A single tyrosine, set in a short loop beside a stretch of highly charged helix, marks the site considered here on InsK, a bacterial insertion-sequence transposase. The binder is a 124-residue nanobody, numbered sequentially and not by an antibody scheme. All structures and outcomes come from computation, and none has been measured experimentally.

The target sequence is: MGRKPRTRLKRTPIEGGKRERRKTEIVQELMTEFSLDLLLKAIKLARWTYYYHLKQLDKTDKDQELKAEIQSIFIEHKGNYGYRRIYLELRNRGYLVNHKRVQGLMKVLNLQAKMRQKRK

The starting nanobody is: EVQLVESGGGLVQPGGSLRLSCAASGRDFSIRPMGWYRQAPGKGRELVAGIYGSGRPIGYADSVKGRFTISRDNAKNTLYLQMNSLRPEDTAVYYCAFLRYAGYDDDYYEPAYWGQGTLVTVSS

Structure prediction before any mutation:
């Protein structure tokens, strides 16, 4: 019995999204030299698709900064801080973010405050 | 400690170009957003351009769009500002800064650390 034939390709729905995201990055880089309308036509990218991916790229970049600061605080306190203490420390450092966003980012980073473990 | 050292300022004629550099140390440069600010005589500091840690621009002041380009080289921990088609009103001390997110629900960045500044004079 040979390999099963590929009857259904499960490509990520993002494959087109990855291409459109790359197109968005290229357009943004070249806007220093060319108009947006010209670039969108040349690269065959719809205007609303451009703004959608630009917003997603901005969110990713913003999250990267906050993730780095959260990780720094977590390491400095040897993993003893949960999201509420990290939220307070972020506020002390001048970051104005809500605690739900901090909690969500800690979940993404797989950061969990140390818990007392029972001995066997 | 954080250190930011600007260079590349000078005297240039209108229409000319300069490239400013900012050497950074003391923080993880590659993940931190950065910006260029300027302060003209008798005025407050104003944002000129911002850039994410990824190298994507955050934005530019309207007065410099199309003339100035912000960039970074994360391997060299260096921030750049290419200034073209310079005008007398671009005369200022230019500062690089590390930024921090300060928008509770808004897209807002504030300077967290400053360099010493580099003077740009645009005059005939």

In the starting model, CDR1 meets target Glu65, Ala68 and Glu69, CDR2 faces Asp58 and Asp61, and CDR3 reaches the loop containing that tyrosine, Tyr95. Mutations always refer to the binder, and each candidate is made from and compared with the template, meaning the best design so far.

The Tyr52Arg variant shows reduced predicted binding. In CDR2, Tyr52 packs against target Asp58 and Asp61, whereas the arginine variant cannot be placed with confidence. A positive charge might seem suited to two aspartates, but binder Arg56 already pairs with both, and the flat ring may matter more.

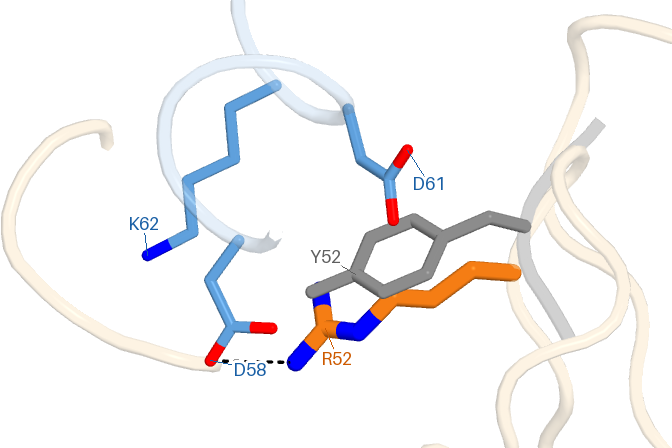
Tyr52Arg near target Asp58, Asp61 and Lys62, with the old side chain gray, the new one orange and target residues blue. Dashes in these pictures mark polar contacts in a single prediction; some don't hold up in repeat predictions, and the text doesn't count them.

Asp106Lys, in CDR3, probably gives a better binder and becomes the template. Neither residue touches the target consistently. Elsewhere, binder Tyr52 gains a hydrogen bond to Asp58, while binder Tyr101 loses its packing on Val97. The charge reversal may suit the acidic helix, but direct contacts do not explain the gain.

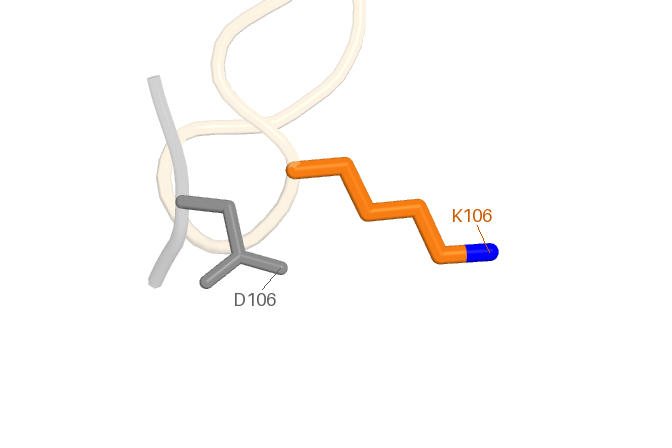
Asp106Lys, with no target residue close enough to be drawn.

With Leu99Phe, predicted binding falls far below the template's. This CDR3 leucine only grazes target Glu65, yet the variant has no reliable pose. So little contact cannot account for the loss, and the larger ring may instead disturb the loop's shape.

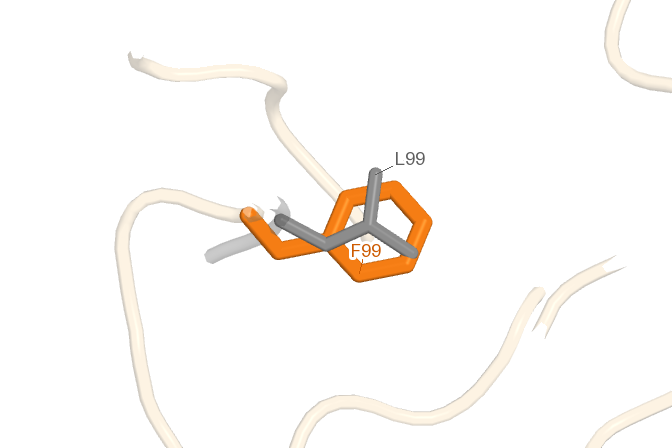
Leu99Phe laid onto the template's pose, with no target residue near enough to show.

The Ile31Val/Tyr101Phe variant shows greatly improved predicted binding, and both mutations are carried forward. In CDR1, the shorter valine keeps target Ala68 but lets go of Gln64. In CDR3, Tyr101 packs on Lys62 and makes a backbone hydrogen bond to Glu65, while Phe101 packs on both and on Leu66 and Tyr95, a partly nonpolar surface that plausibly suits a ring without a hydroxyl. Binder Tyr104 adds contacts with Lys59, Lys62 and Asp63, although binder Asp107 loses its salt bridge to Lys62. Neither mutation is tested alone, so the credit stays with the pair.

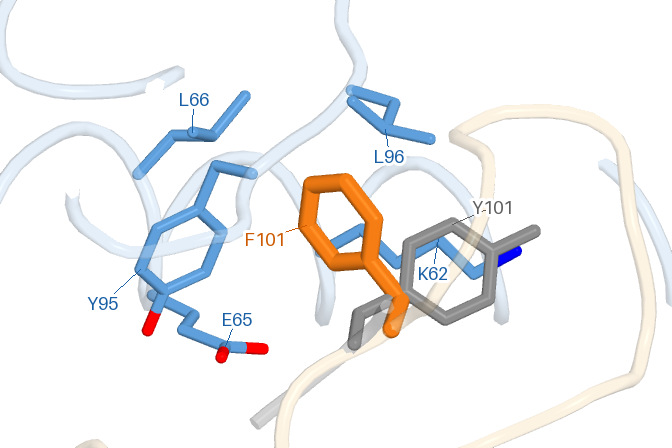
Tyr101Phe among target Lys62, Glu65, Leu66, Tyr95 and Leu96.

Tyr104Arg is probably a much worse binder. In the template, this CDR3 tyrosine packs on target Lys59, Lys62, Asp63, Leu66, Val97 and Arg101. It also hydrogen-bonds to Asp63 and Arg101 and, through its backbone, to Lys62 and Leu96. The arginine variant yields no dependable pose, perhaps because it loses the ring and brings positive charge among basic residues.

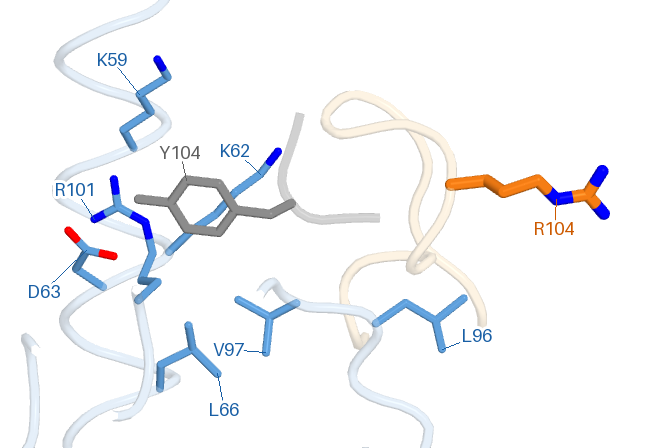
Tyr104Arg laid onto the template's pose, beside target Lys59, Lys62, Asp63 and Arg101.

The modelled binding of Arg27Lys/Arg100Gln underperforms the template by a wide margin. Arg27 in CDR1 forms a salt bridge with target Glu69, while Arg100 in CDR3 hydrogen-bonds to the Arg93 backbone and packs along Arg93, Gly94 and Tyr95. Lysine keeps the charge and glutamine can still donate hydrogen bonds, but no convincing complex emerges, and either mutation could be responsible.

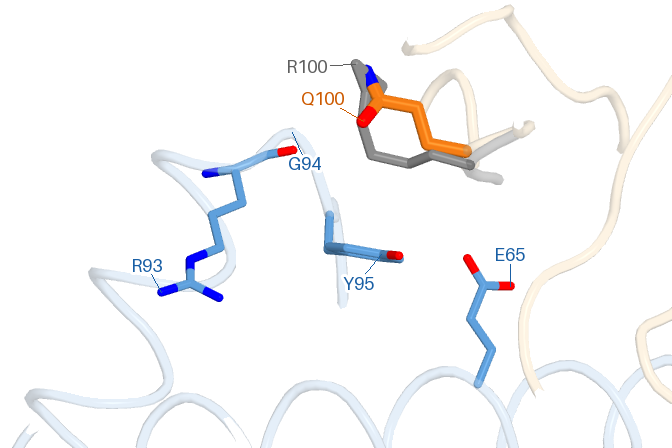
Arg100Gln on the template's pose, near target Glu65, Arg93, Gly94 and Tyr95.

The Tyr52Glu/Tyr104Leu variant shows sharply reduced predicted binding. It removes both the ring lying on target Asp58 and Asp61 and the ring spanning helix and loop, and its placement is uncertain. Glutamate is likely to be repelled by the aspartates, and leucine cannot make tyrosine's side-chain hydrogen bonds.

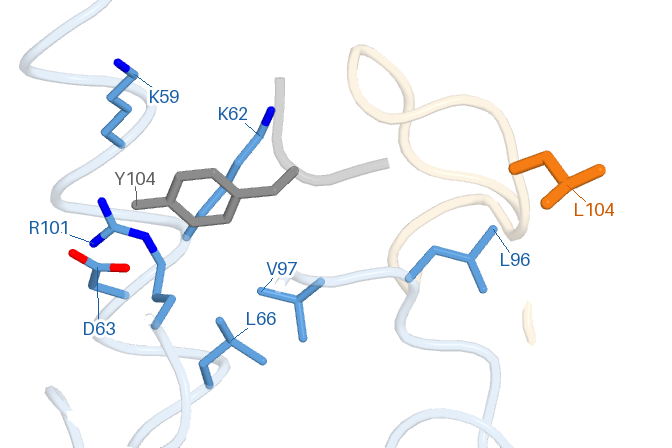
Tyr104Leu on the template's pose, amid target Lys62, Asp63, Leu66 and Arg101.

Pro33Asn, in CDR1, probably makes a far poorer binder. Proline packs against target Glu65, which asparagine scarcely reaches. Binder Phe101 also loses its packing on Glu65 and Tyr95, and Tyr104 its packing on Lys59, though Asp107 regains its salt bridge to Lys62. A poor fit at position 33 thus appears to unsettle the neighboring aromatic residues.

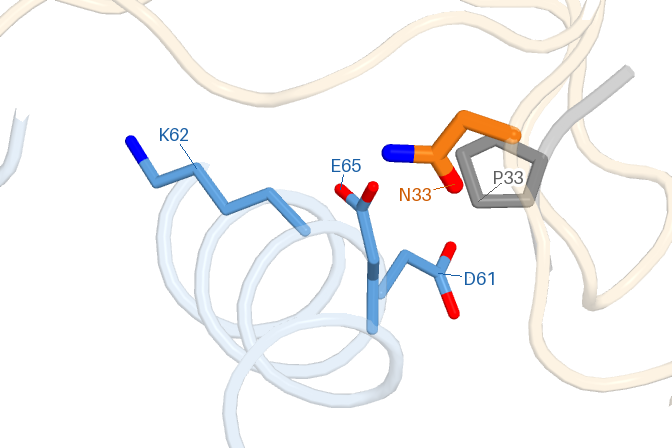
Pro33Asn near target Asp61, Lys62 and Glu65.

Pro33Ile/Arg100Asp falls well short of the template in computed binding. The original residues rest on target Glu65 and the Arg93 to Tyr95 segment, and the variant finds no trustworthy pose. Branched isoleucine may crowd Glu65, and aspartate is ill suited to bonding with a backbone carbonyl, but these effects cannot be separated.

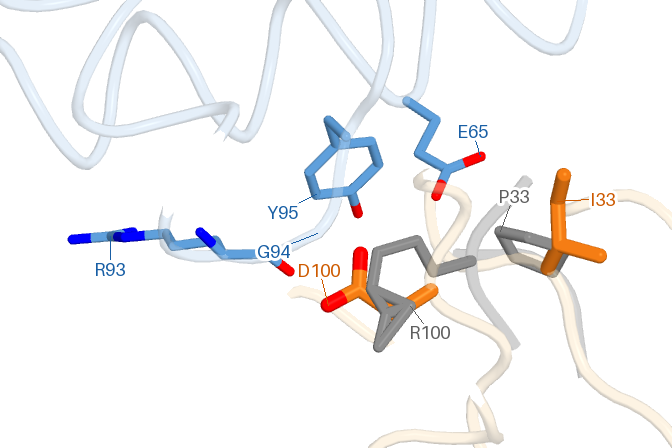
Pro33Ile and Arg100Asp on the template's pose, with target Glu65, Arg93, Gly94 and Tyr95.

The Tyr52Leu/Arg100Asn variant shows much weaker predicted binding. Leucine cannot supply Tyr52's hydrogen bond to target Asp58, and asparagine replaces the arginine lying along the target loop. Without a credible pose, the share of each mutation remains unknown.

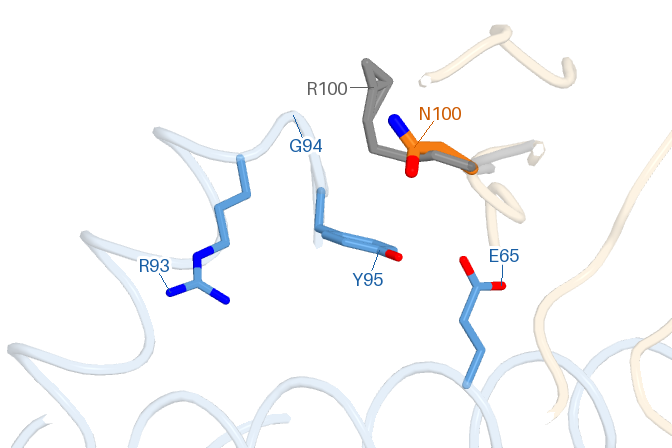
Arg100Asn on the template's pose, beside target Arg93, Gly94 and Tyr95.

Tyr52Asp is likely to be a much worse binder. A ring that packs on target Asp58 and Asp61 and hydrogen-bonds to the former gives way to a short carboxylate, and the model no longer settles on a complex. Lost packing and repulsion between like charges probably both contribute.

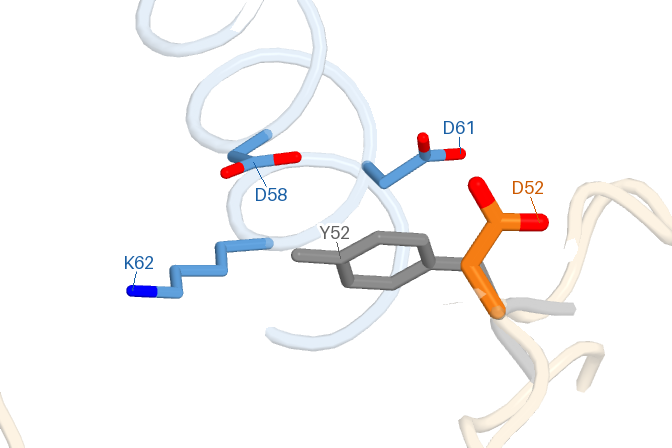
Tyr52Asp on the template's pose, facing target Asp58, Asp61 and Lys62.

With Tyr104Leu alone, predicted binding underperforms the template. Leucine keeps none of the tyrosine's contacts steadily. Binder Tyr52 also loses hold of target Asp58, and Phe101 of Leu66, while the salt bridge from Asp107 to Lys62 returns. Hydrophobicity alone seems insufficient at position 104, and the larger loss in the earlier pairing suggests that Tyr52Glu added damage of its own.

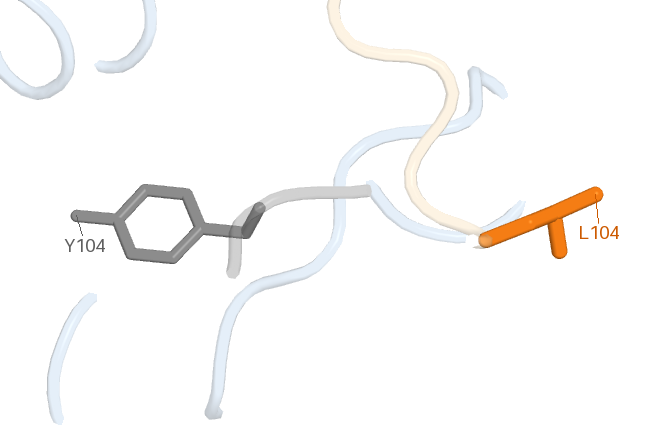
Tyr104Leu with the template laid onto the variant's pose, and no target residue close enough to draw.

The Pro33Asn/Arg100Phe variant shows greatly reduced predicted binding. It has no well-defined pose in which to replace the contacts with target Glu65 and the loop. Phenylalanine cannot reproduce arginine's hydrogen bond to the Arg93 backbone, but Pro33Asn is already costly alone, so little can be concluded about position 100.

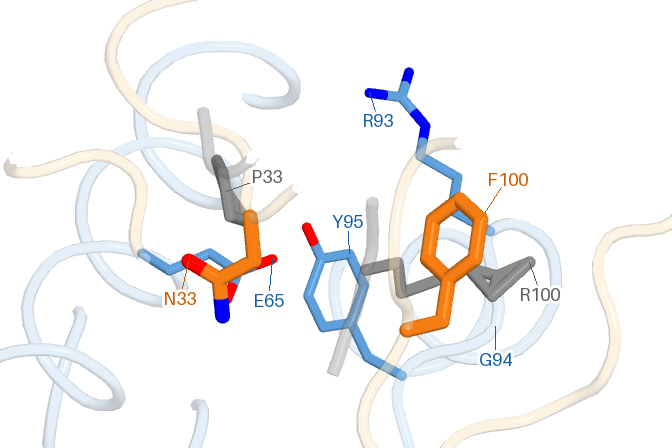
Pro33Asn and Arg100Phe with target Glu65, Arg93, Gly94 and Tyr95.

Tyr52His/Ser54Ala probably binds far less well. In the template, these CDR2 residues hydrogen-bond to target Asp58 and Asp61 respectively, and the variant cannot be positioned reliably. Histidine is shorter than tyrosine and alanine has no hydroxyl, so both bonds may be lost together.

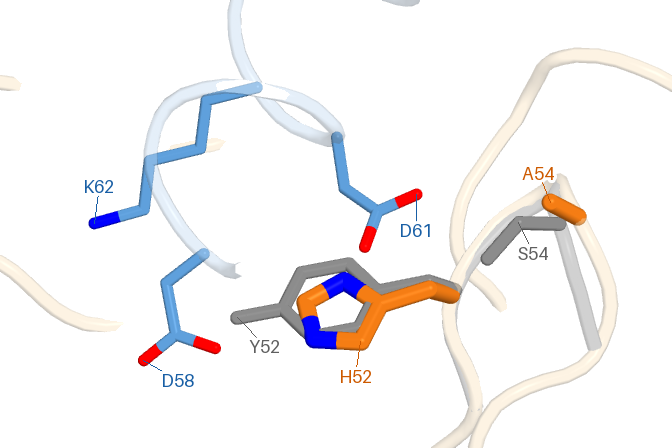
Tyr52His and Ser54Ala on the template's pose, near target Asp58, Asp61 and Lys62.

The predicted binding of Arg32His/Gly103Asn parallels that of the template, which is retained. In CDR1, Arg32 forms a salt bridge with target Glu69 and a hydrogen bond to Tyr95, whereas histidine only brushes Glu65, Ala68 and Glu69. In CDR3, asparagine packs on Leu96, which glycine hardly touches, and Asp107 again pairs with Lys62. The gains may offset the losses, or these contacts may matter little.

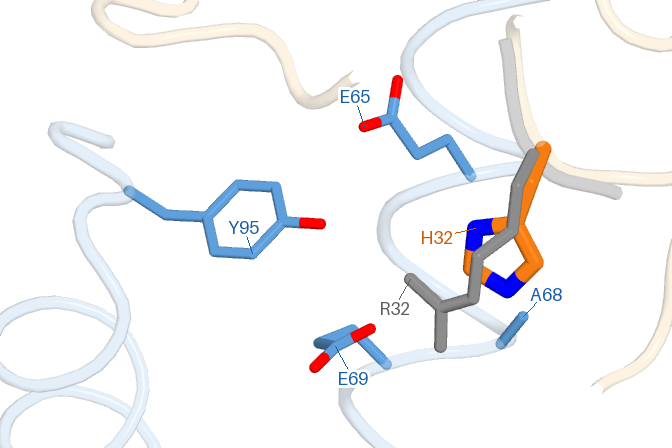
Arg32His near target Glu65, Ala68, Glu69 and Tyr95.

The Pro33Ser/Arg100Ser variant shows improved predicted binding and becomes the template. Where proline only packs on target Glu65, Ser33 hydrogen-bonds to it through both its hydroxyl and its backbone, which proline cannot do for lack of an amide hydrogen. Ser100 keeps the bond to the Arg93 backbone and the packing on Gly94 and Tyr95. The backbone pairing with Leu96 and the packing on Val97 pass from binder Tyr104 to Phe101, Ala102 packs on Leu96, and Asp107 no longer lies near the like-charged Asp58. Small hydroxyl side chains may let CDR3 settle differently against the loop, though neither serine can be credited separately.

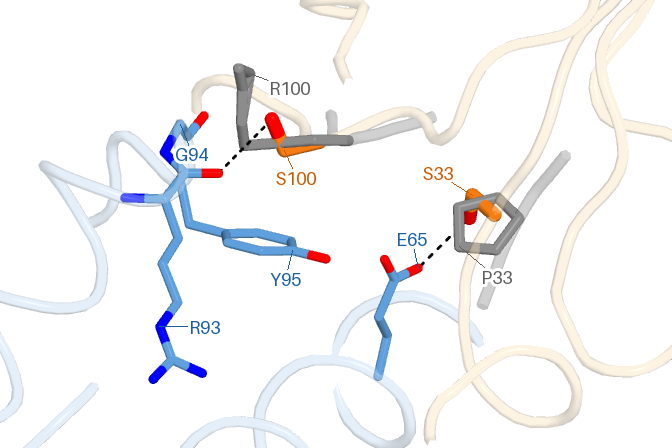
Pro33Ser and Arg100Ser with target Glu65, Arg93, Gly94 and Tyr95.

This candidate, carrying Ile31Val, Pro33Ser, Arg100Ser, Tyr101Phe and Asp106Lys, is the best overall. It is predicted to bind far better than the starting nanobody, although its interface is modelled with only moderate confidence.

Its sequence is: EVQLVESGGGLVQPGGSLRLSCAASGRDFSVRSMGWYRQAPGKGRELVAGIYGSGRPIGYADSVKGRFTISRDNAKNTLYLQMNSLRPEDTAVYYCAFLSFAGYDKDYYEPAYWGQGTLVTVSS

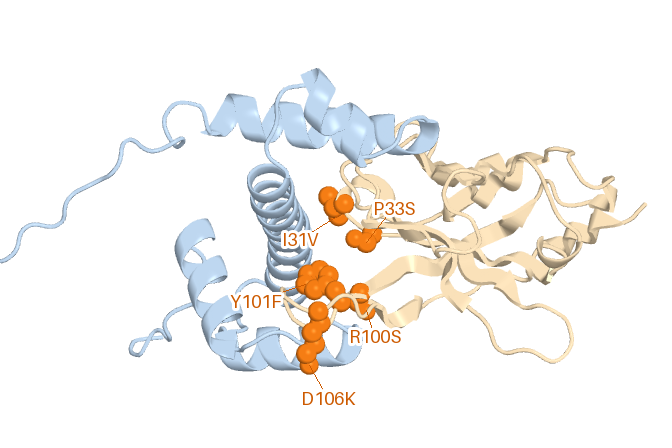
The final complex, with the target pale blue, the binder pale orange and side chains that differ from the start as orange spheres.

For this target, the predictions favor aromatic packing supported by hydrogen bonds. Binder position 104 suits a tyrosine that lies across Lys62 and Leu66 and bonds to Asp63, and position 101 suits a phenylalanine bridging the helix and Tyr95. The acidic Asp58 and Asp61 are best met by Tyr52, flanked by Ser54 and Arg56. Serines at 33 and 100, favored as a pair, serve Glu65 and the loop backbone, while Val31 covers Ala68 and lysine is preferred to aspartate at 106. The models argue against replacing Tyr52 or Tyr104, even with a positive residue that might pair with a nearby aspartate, and against acidic side chains at 52, phenylalanine at 99 and asparagine at 33.